# A minibinder against a Mycobacteriales polyketide cyclase

Let's begin with the starting design, a 72-residue minibinder that lay along a strand of its target, a polyketide cyclase from Mycobacteriales, and leaned against the neighbouring helices.

The target: MGIVTTSSETAFPQSAETVYDFVTNPANWTKTYPGSAHIEGLPDRLPLQVGDTWSEAGPDGQQIYTWHLAIAMRPRLWVFNSVGRLGHDRDGNGGMDGRITVQYQFTRPGPDVTLFSRTMTIEAYKESPLPDALFRIVNPANIDRYHAAVARELAGV

The starting binder: MKKKSKLRIKKADDKNAEAEENPEIEIEVGGKKIPLEVKHTLHISNFPGITPEKIKLLFDDEDVELEVEVEN

Predicted starting complex, target first:
């Protein structure tokens, strides 16, 4: 059974609480993560609680995910996953049966720096090739754009 | 965002690979150019069909001059 893991880490000058509160609000994903166009089903409260769910889709409703918050230890650790058919289009075609797990970690190596570490693991439930659409979400350039967008948003706040 | 980057890929066999990238990124905030350092690792285990050609095709990007180096 196949597994892809991608890890990335960026240093930000803001506090761990500030970084955590921004990246763990999925409403901010549509302005920071390439390909994230729609966030629906969020509770009317923040922070999100373990067991909360929400949905995310790309442009035109492509690449649909239902996310489940599994761990929330503000401001240090935030883990969410999507289980089932991954990376299908709006008509339910394509994709892969499996699990995506995303882990955010926040550490303070010094008083003026927060390290934001993001690990995404994509697991297949059956022997299958990794669909191109899923492989594209681990493209370093997209992840770089995400970290850059987060840095810009945090600096402007 | 402008950057040059090098993705170093080590393939253990037809189904397994790992990669590293340490790009330096420049962002602009309020007219100032600020460097941003991002560290990447990528680990692929037991997925068939991950060729250097597929990686180059799928990871191609307009804003990043990505050099893909395969080490076996």
């Amino acid at each position: 059974m196949g597994i892809v893991t991608t890890s990335s880490e960026t240093a930000f000058p803001q506090s761990a609480e500030t970084v955590y509160d921004f990246v763990t609000n999925p409403a901010n994903w549509t302005k920071t993560y390439p390909g994230s166009a729609h966030i629906e089903g969020l509770p009317d409260r923040l922070p999100l609680q373990v067991g909360d769910t929400w949905s995310e889709a790309g442009p035109d409703g492509q690449q649909i995910y239902t996310w489940h918050l599994a761990i929330a230890m503000r401001p240090r650790l935030w883990v969410f996953n999507s289980v089932g058919r991954l990376g299908h289009d709006r008509d339910g075609n394509g994709g892969m049966d499996g699990r995506i797990t995303v882990q955010y970690q926040f550490t303070r190596p010094g008083p003026d720096v927060t390290l934001f570490s993001r690990t995404m693991t994509i697991e297949a439930y059956k022997e299958s090739p990794l669909p191109d659409a899923l492989f594209r979400i681990v493209n370093p350039a997209n992840i770089d754009r995400y970290h850059a967008a987060v840095a810009r948003e945090l600096a402007g706040v | 965002m402008k950057k040059k980057s090098k993705l170093r890929i080590k393939k253990a066999d037809d189904k397994n690979a790992e990669a590293e990238e340490n790009p330096e990124i420049e962002i602009e905030v309020g007219g100032k150019k600020i460097p941003l350092e991002v560290k990447h690792t990528l680990h692929i285990s037991n997925f068939p069909g991950i060729t250097p050609e597929k990686i180059k095709l799928l990871f191609d990007d307009e804003d990043v001059e990505l050099e893909v180096e395969v080490e076996n």

Every structure and binding change I'll describe was computed, and none was checked by measurement.

The binder's third strand paired backbone to backbone with target I3, T5, S7 and E9. Just beyond it, binder F47 nestled among target V4, A124 and L130. The binder's helix covered target F135 and P140, while its second strand followed the target helix bearing D144, A148 and R152.

I'll compare each variant with the incumbent, the best design up to that point. All edits were in the binder.

## 1. H40→R

Here is the call for H40→R: predicted binding was flat. Histidine had hydrogen-bonded to target D144, and arginine made a salt bridge there instead, trading contact with target I143 for A141. One polar partner for the aspartate apparently served as well as the other. The incumbent kept H40.

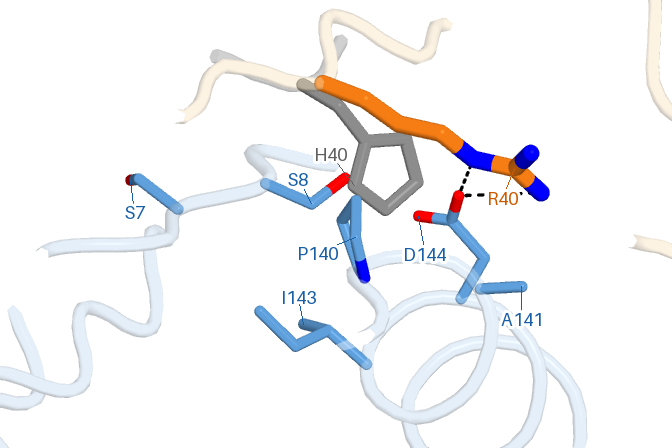
H40→R beside target P140, I143 and D144, with the old side chain gray, the new one orange and target residues blue. Here and below, any dashes link polar atoms that lie close in one sampled model; the description keeps to bonds found in a majority of the models.

## 2. K39→L

If I had to sum up the prediction for K39→L, it'd be far worse. Lysine's backbone had paired with target E9, and the variant could not be placed reliably on the target. Leucine offers the same backbone, so that contact alone doesn't explain the loss.

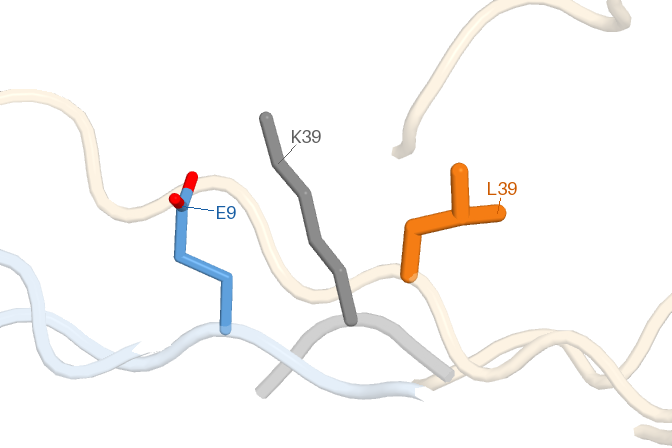
K39→L opposite target E9.

## 3. L36→P, V38→L, L58→G

With L36→P, V38→L and L58→G, the modelled interaction was greatly weakened. Binder L36 and V38 had rested on target H147, and binder L58 on target F135; now no dependable arrangement emerged. Proline can disrupt a strand and glycine can loosen a helix, but I can't separate the edits.

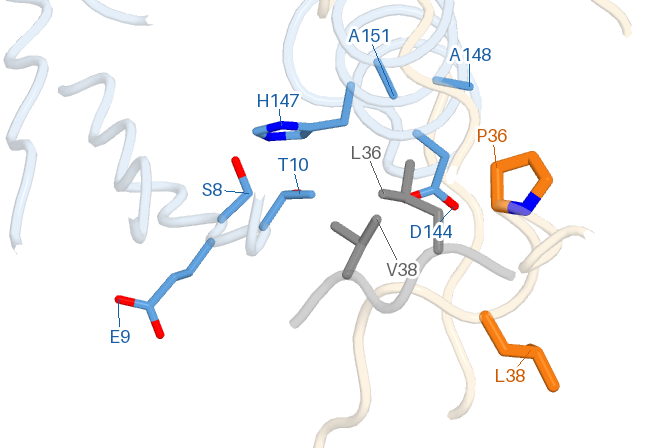
L36→P and V38→L, laid onto the earlier design's pose, near target T10, H147 and A151.

## 4. K3→Q, L36→F, F47→L

The combination of K3→Q, L36→F and F47→L is worth a look, because it severely impaired predicted binding. Binder K3 had no steady partner, whereas L36 lay between the target's strand and helix, and F47 reached target V4, A124 and L130. Crowding at 36 or losing the ring at 47 could have mattered, though the variant's placement was too uncertain to tell.

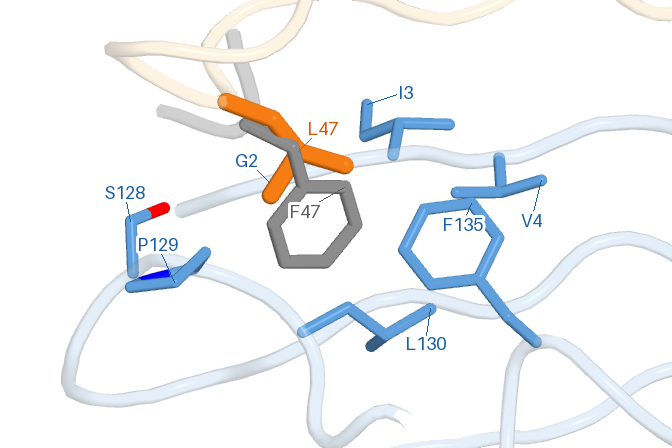
F47→L among target V4, P129 and L130.

## 5. P48→E

With P48→E, computed binding improved over the incumbent. Proline had only grazed target S128 and P129, while glutamate settled against S128, and neighbouring binder F47 gained target L134. Some packing along the binder's third strand was lost. My inference is that glutamate let the loop fit this polar spot more closely. E48 was carried forward.

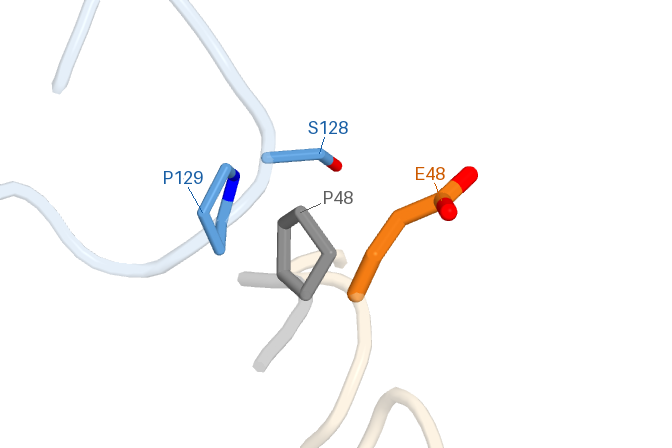
P48→E beside target S128 and P129.

## 6. P23→S, S45→K, L58→I

For P23→S, S45→K and L58→I, predicted affinity was higher than the incumbent's. Serine hydrogen-bonded to target D144, which proline, lacking a donor, had merely brushed. Position 45 kept its backbone pairing with target I3. Isoleucine held on to target F135 and added L130, extending a hydrophobic contact. Elsewhere, binder K3 gained contact with target A141. No single edit can take the credit, and all three joined E48 in the new incumbent.

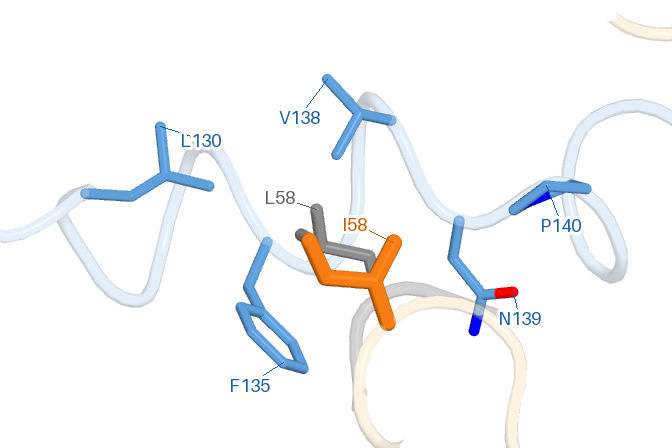
L58→I near target L130, F135 and P140.

## 7. I25→V, F59→L, D60→T

The call for I25→V, F59→L and D60→T was that predicted binding went down. The edited residues kept their respective target neighbours, D144, P140 and, faintly, N139, although binder K3 left target A141. Smaller side chains at 25 and 59 may have buried less surface, but the contacts say little.

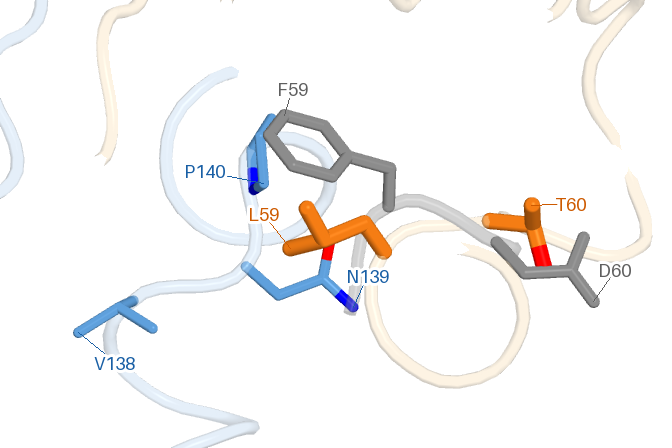
F59→L and D60→T beside target N139 and P140.

## 8. I27→M, E48→K, F59→L

In a word, the prediction for I27→M, E48→K and F59→L was worse. Methionine lost isoleucine's contact with target R152. Lysine kept the backbone hydrogen bond that E48 made to target S128 in the incumbent, but lost the packing against S128 and P129. Leucine stayed on target P140 and added N139. A looser fit at 27 or 48 is plausible, though F59→L was also in the previous variant.

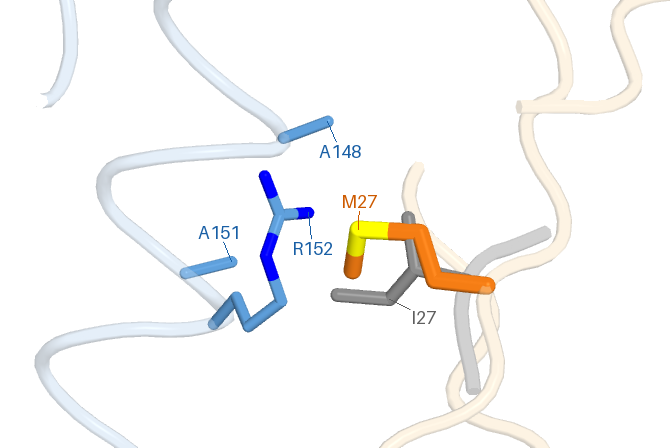
I27→M against target A148, A151 and R152.

## 9. M1→E

In the M1→E variant, the modelled interaction was preserved. The binder's methionine had lain against target D144 and R145; glutamate instead formed a salt bridge with target R152. The new charge pair may simply have offset the lost packing, and the incumbent stood.

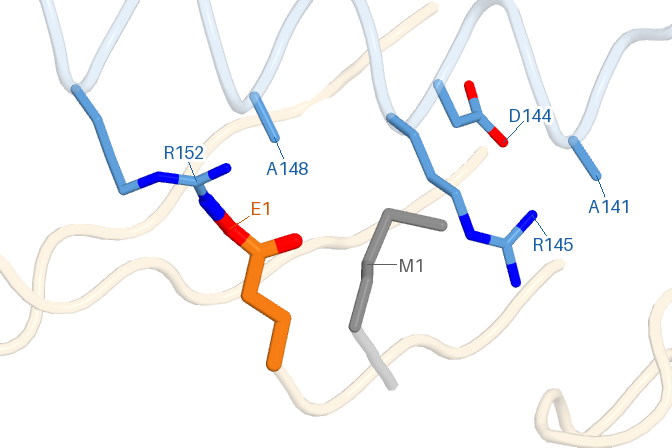
Binder M1→E near target D144, R145 and R152.

## 10. E21→D

E21→D deserves a moment, because it didn't move predicted binding. Both side chains put a negative charge near target D144, so any repulsion presumably survived the shortening. The edit was not kept.

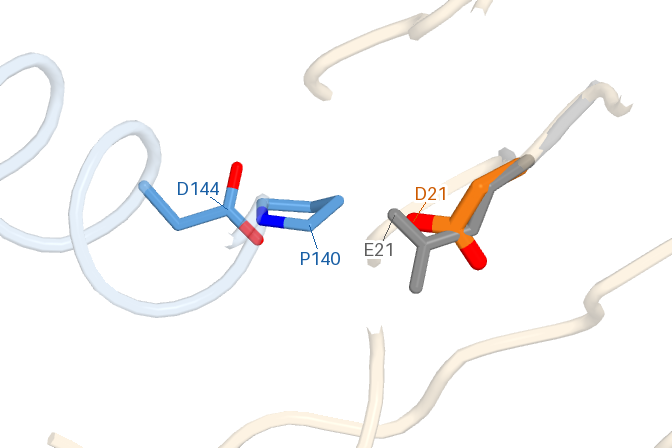
E21→D near target P140 and D144.

## 11. E28→I, L36→A, D60→H

With E28→I, L36→A and D60→H, computed binding deteriorated sharply, and no trustworthy complex formed. Binder E28 and D60 had only skimmed the target, while L36 had sat against target H147 and A151. I suspect the loss of leucine's hydrophobic bulk. Proline and phenylalanine at 36 had also appeared in much poorer variants, suggesting that shape mattered, but always alongside other edits.

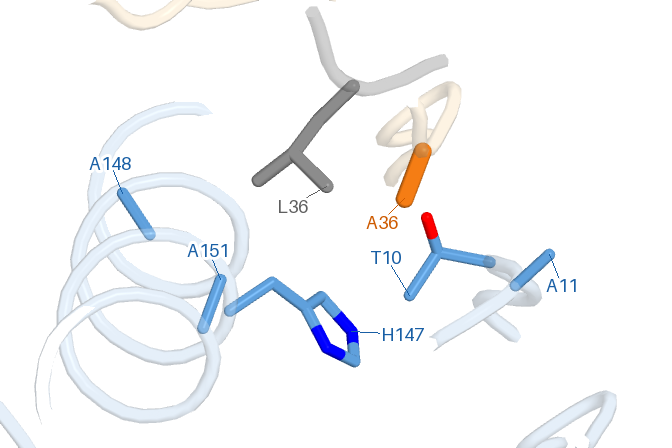
L36→A, laid onto the earlier design's pose, near target T10, H147 and A151.

## 12. K45→S, N46→V, E48→Q

For K45→S, N46→V and E48→Q, expected affinity was lower than the incumbent's. Position 45 still paired with target I3, and 46 remained peripheral. Glutamine, like lysine earlier, kept the backbone bond to target S128 but lost the packing on S128 and P129. Binder D63 also lost its salt bridge to target R145, so the cause may have been shared.

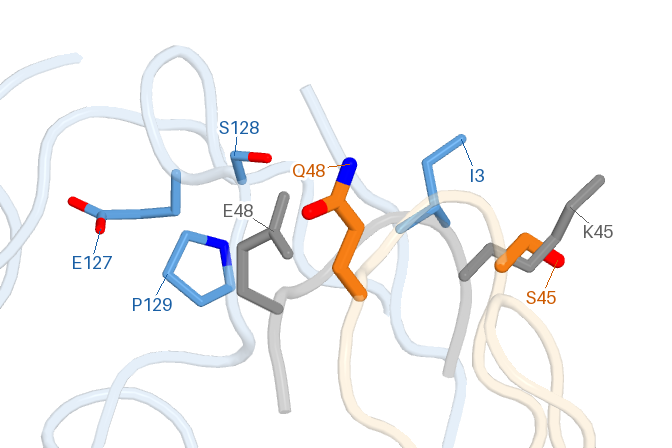
E48→Q and K45→S near target I3, S128 and P129.

## 13. T41→S, N46→Y, F47→W

Here is the call for T41→S, N46→Y and F47→W: predicted binding was down. Serine preserved the strand pairing, and tyrosine made only glancing contact. Tryptophan occupied much the same site as phenylalanine and added a hydrogen bond to the backbone of target I3, but binder E48 lost its backbone bond to target S128. Perhaps the larger rings displaced the loop.

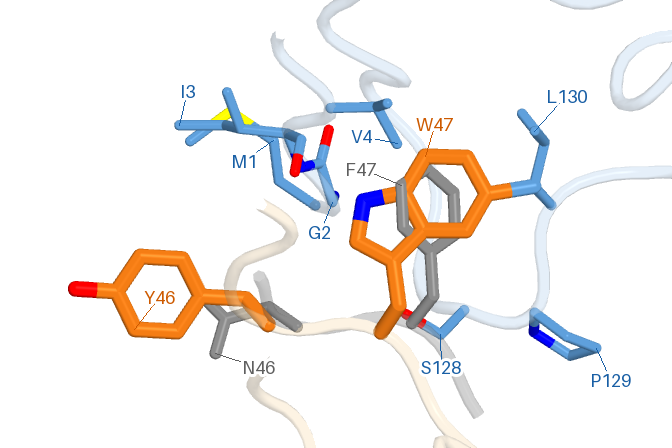
F47→W and N46→Y near target G2, I3, V4 and L130.

## 14. T41→M, N46→R, F59→Y

My one word for T41→M, N46→R and F59→Y, as modelled, would be worse. Methionine kept the backbone bonds to target T6 and S7, tyrosine stayed on target P140, and arginine gained a hydrogen bond to the backbone of target M1. These contacts don't account for the decline.

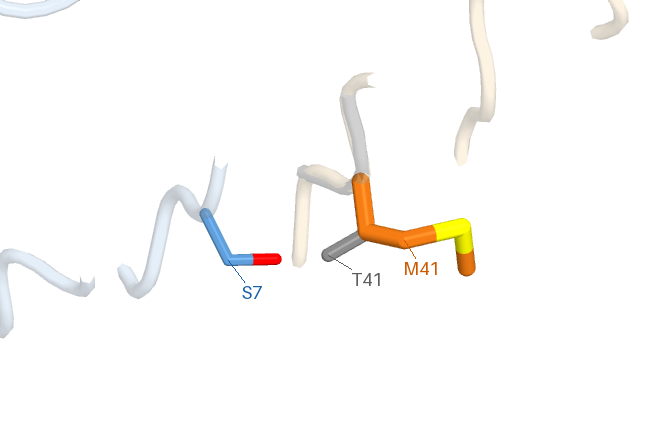
T41→M opposite target S7.

## 15. K15→R, E21→S, I58→Q

With K15→R, E21→S and I58→Q, the predicted interaction was preserved. Position 15 lost its salt bridge to target E127, while serine removed the like charge near target D144. Glutamine gave up target L130, kept F135, reached P140 and made a backbone bond with A141. Gains and losses may have cancelled, and the incumbent stayed.

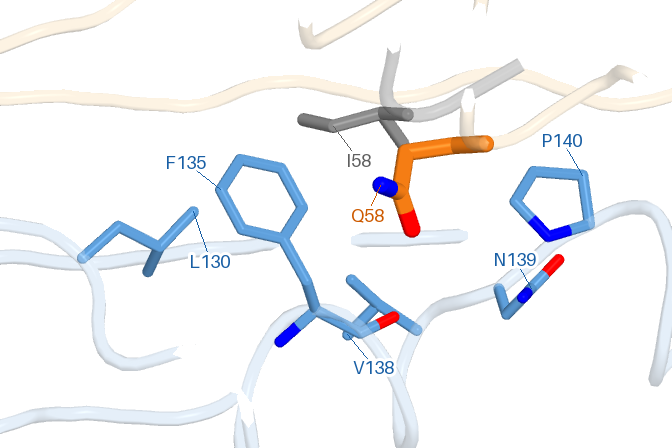
I58→Q among target L130, F135 and P140.

## 16. D61→Q

D61→Q is worth a look, because it impaired computed binding. Glutamine still touched target A141 but, being neutral, could not keep aspartate's salt bridge with target R145. Since this edit came alone, it suggests that the charge mattered, although contacts elsewhere shifted too.

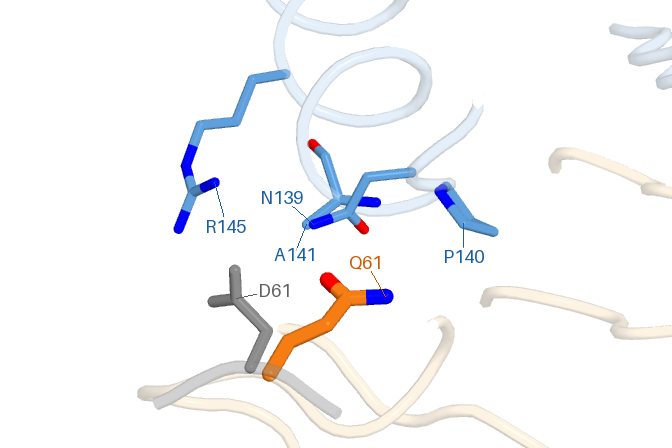
D61→Q beside target A141 and R145.

## 17. V38→Q

With V38→Q, predicted binding fell relative to the incumbent. Valine had rested on target D144 and H147; glutamine exchanged H147 for T10. Binder E37 and T41 also lost backbone hydrogen bonds to the target. A compact, beta-branched residue probably held this strand in place better than a long polar one.

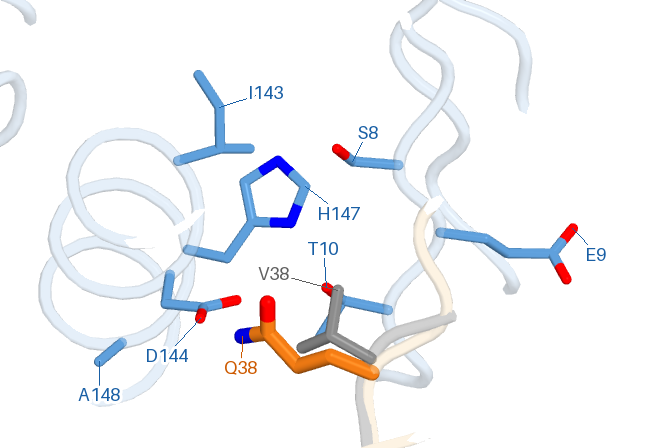
V38→Q among target T10, D144 and H147.

## 18. M1→Q, I27→V, V38→Y

For M1→Q, I27→V and V38→Y, modelled affinity was lower. Positions 1 and 27 both lost steady contact with the target helix, the shorter valine no longer reaching A148, A151 or R152. Tyrosine at 38, like glutamine before it, lost target H147. Any of these could have contributed.

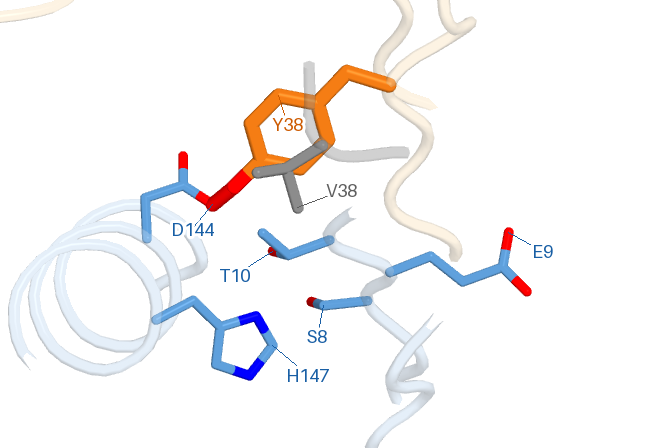
V38→Y near target T10, D144 and H147.

## 19. K3→E

The call for K3→E was that predicted binding went down. In the incumbent, lysine lay against target A141 and formed a salt bridge with target D144. Glutamate made no lasting contact, as one would expect when an attractive charge becomes a repulsive one.

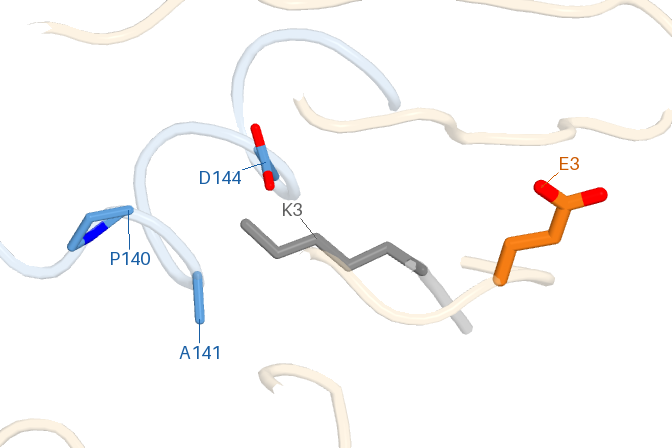
K3→E near target A141 and D144.

## What this target wants

The best design overall was variant 6, carrying P23→S, S45→K, P48→E and L58→I. Its predicted binding ranked far above the start's, and its interface was modelled with confidence.

The final binder: MKKKSKLRIKKADDKNAEAEENSEIEIEVGGKKIPLEVKHTLHIKNFEGITPEKIKLIFDDEDVELEVEVEN

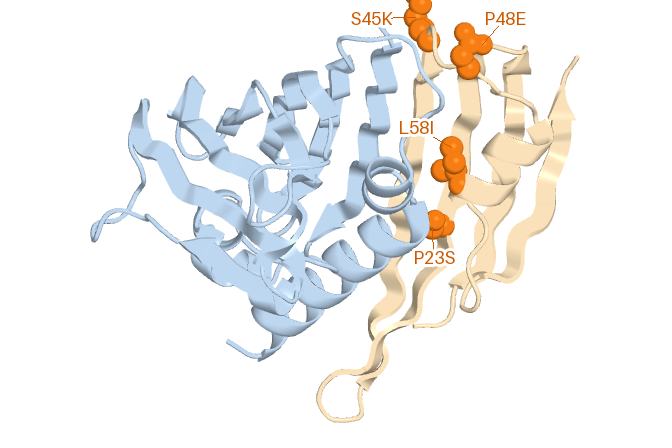
The whole final complex, with the target pale blue, the binder pale orange and side chains that differ from the start as orange spheres.

The predictions favor a binder strand paired with the target's first strand through positions 39, 41, 43 and 45. Around it, they favor fitted hydrophobic side chains: L36 and V38 against target H147, I27 along the same helix, F47 by target V4 and L130, and F59 on target P140. Binder I58 covered target F135, though glutamine was tolerated there alongside other edits. Apart from V38, these hydrophobic preferences rest on combined edits.

The single edits favor lysine at binder position 3 facing target D144, aspartate at 61 facing target R145, and glutamate at 48 beside target S128. Hydrogen-bond donors at 23 and 40 also seemed to suit target D144.

What the predictions disfavor is reversing the charge at 3, neutralizing 61, putting leucine at 39, enlarging 38 and, less certainly, replacing L36 or F47.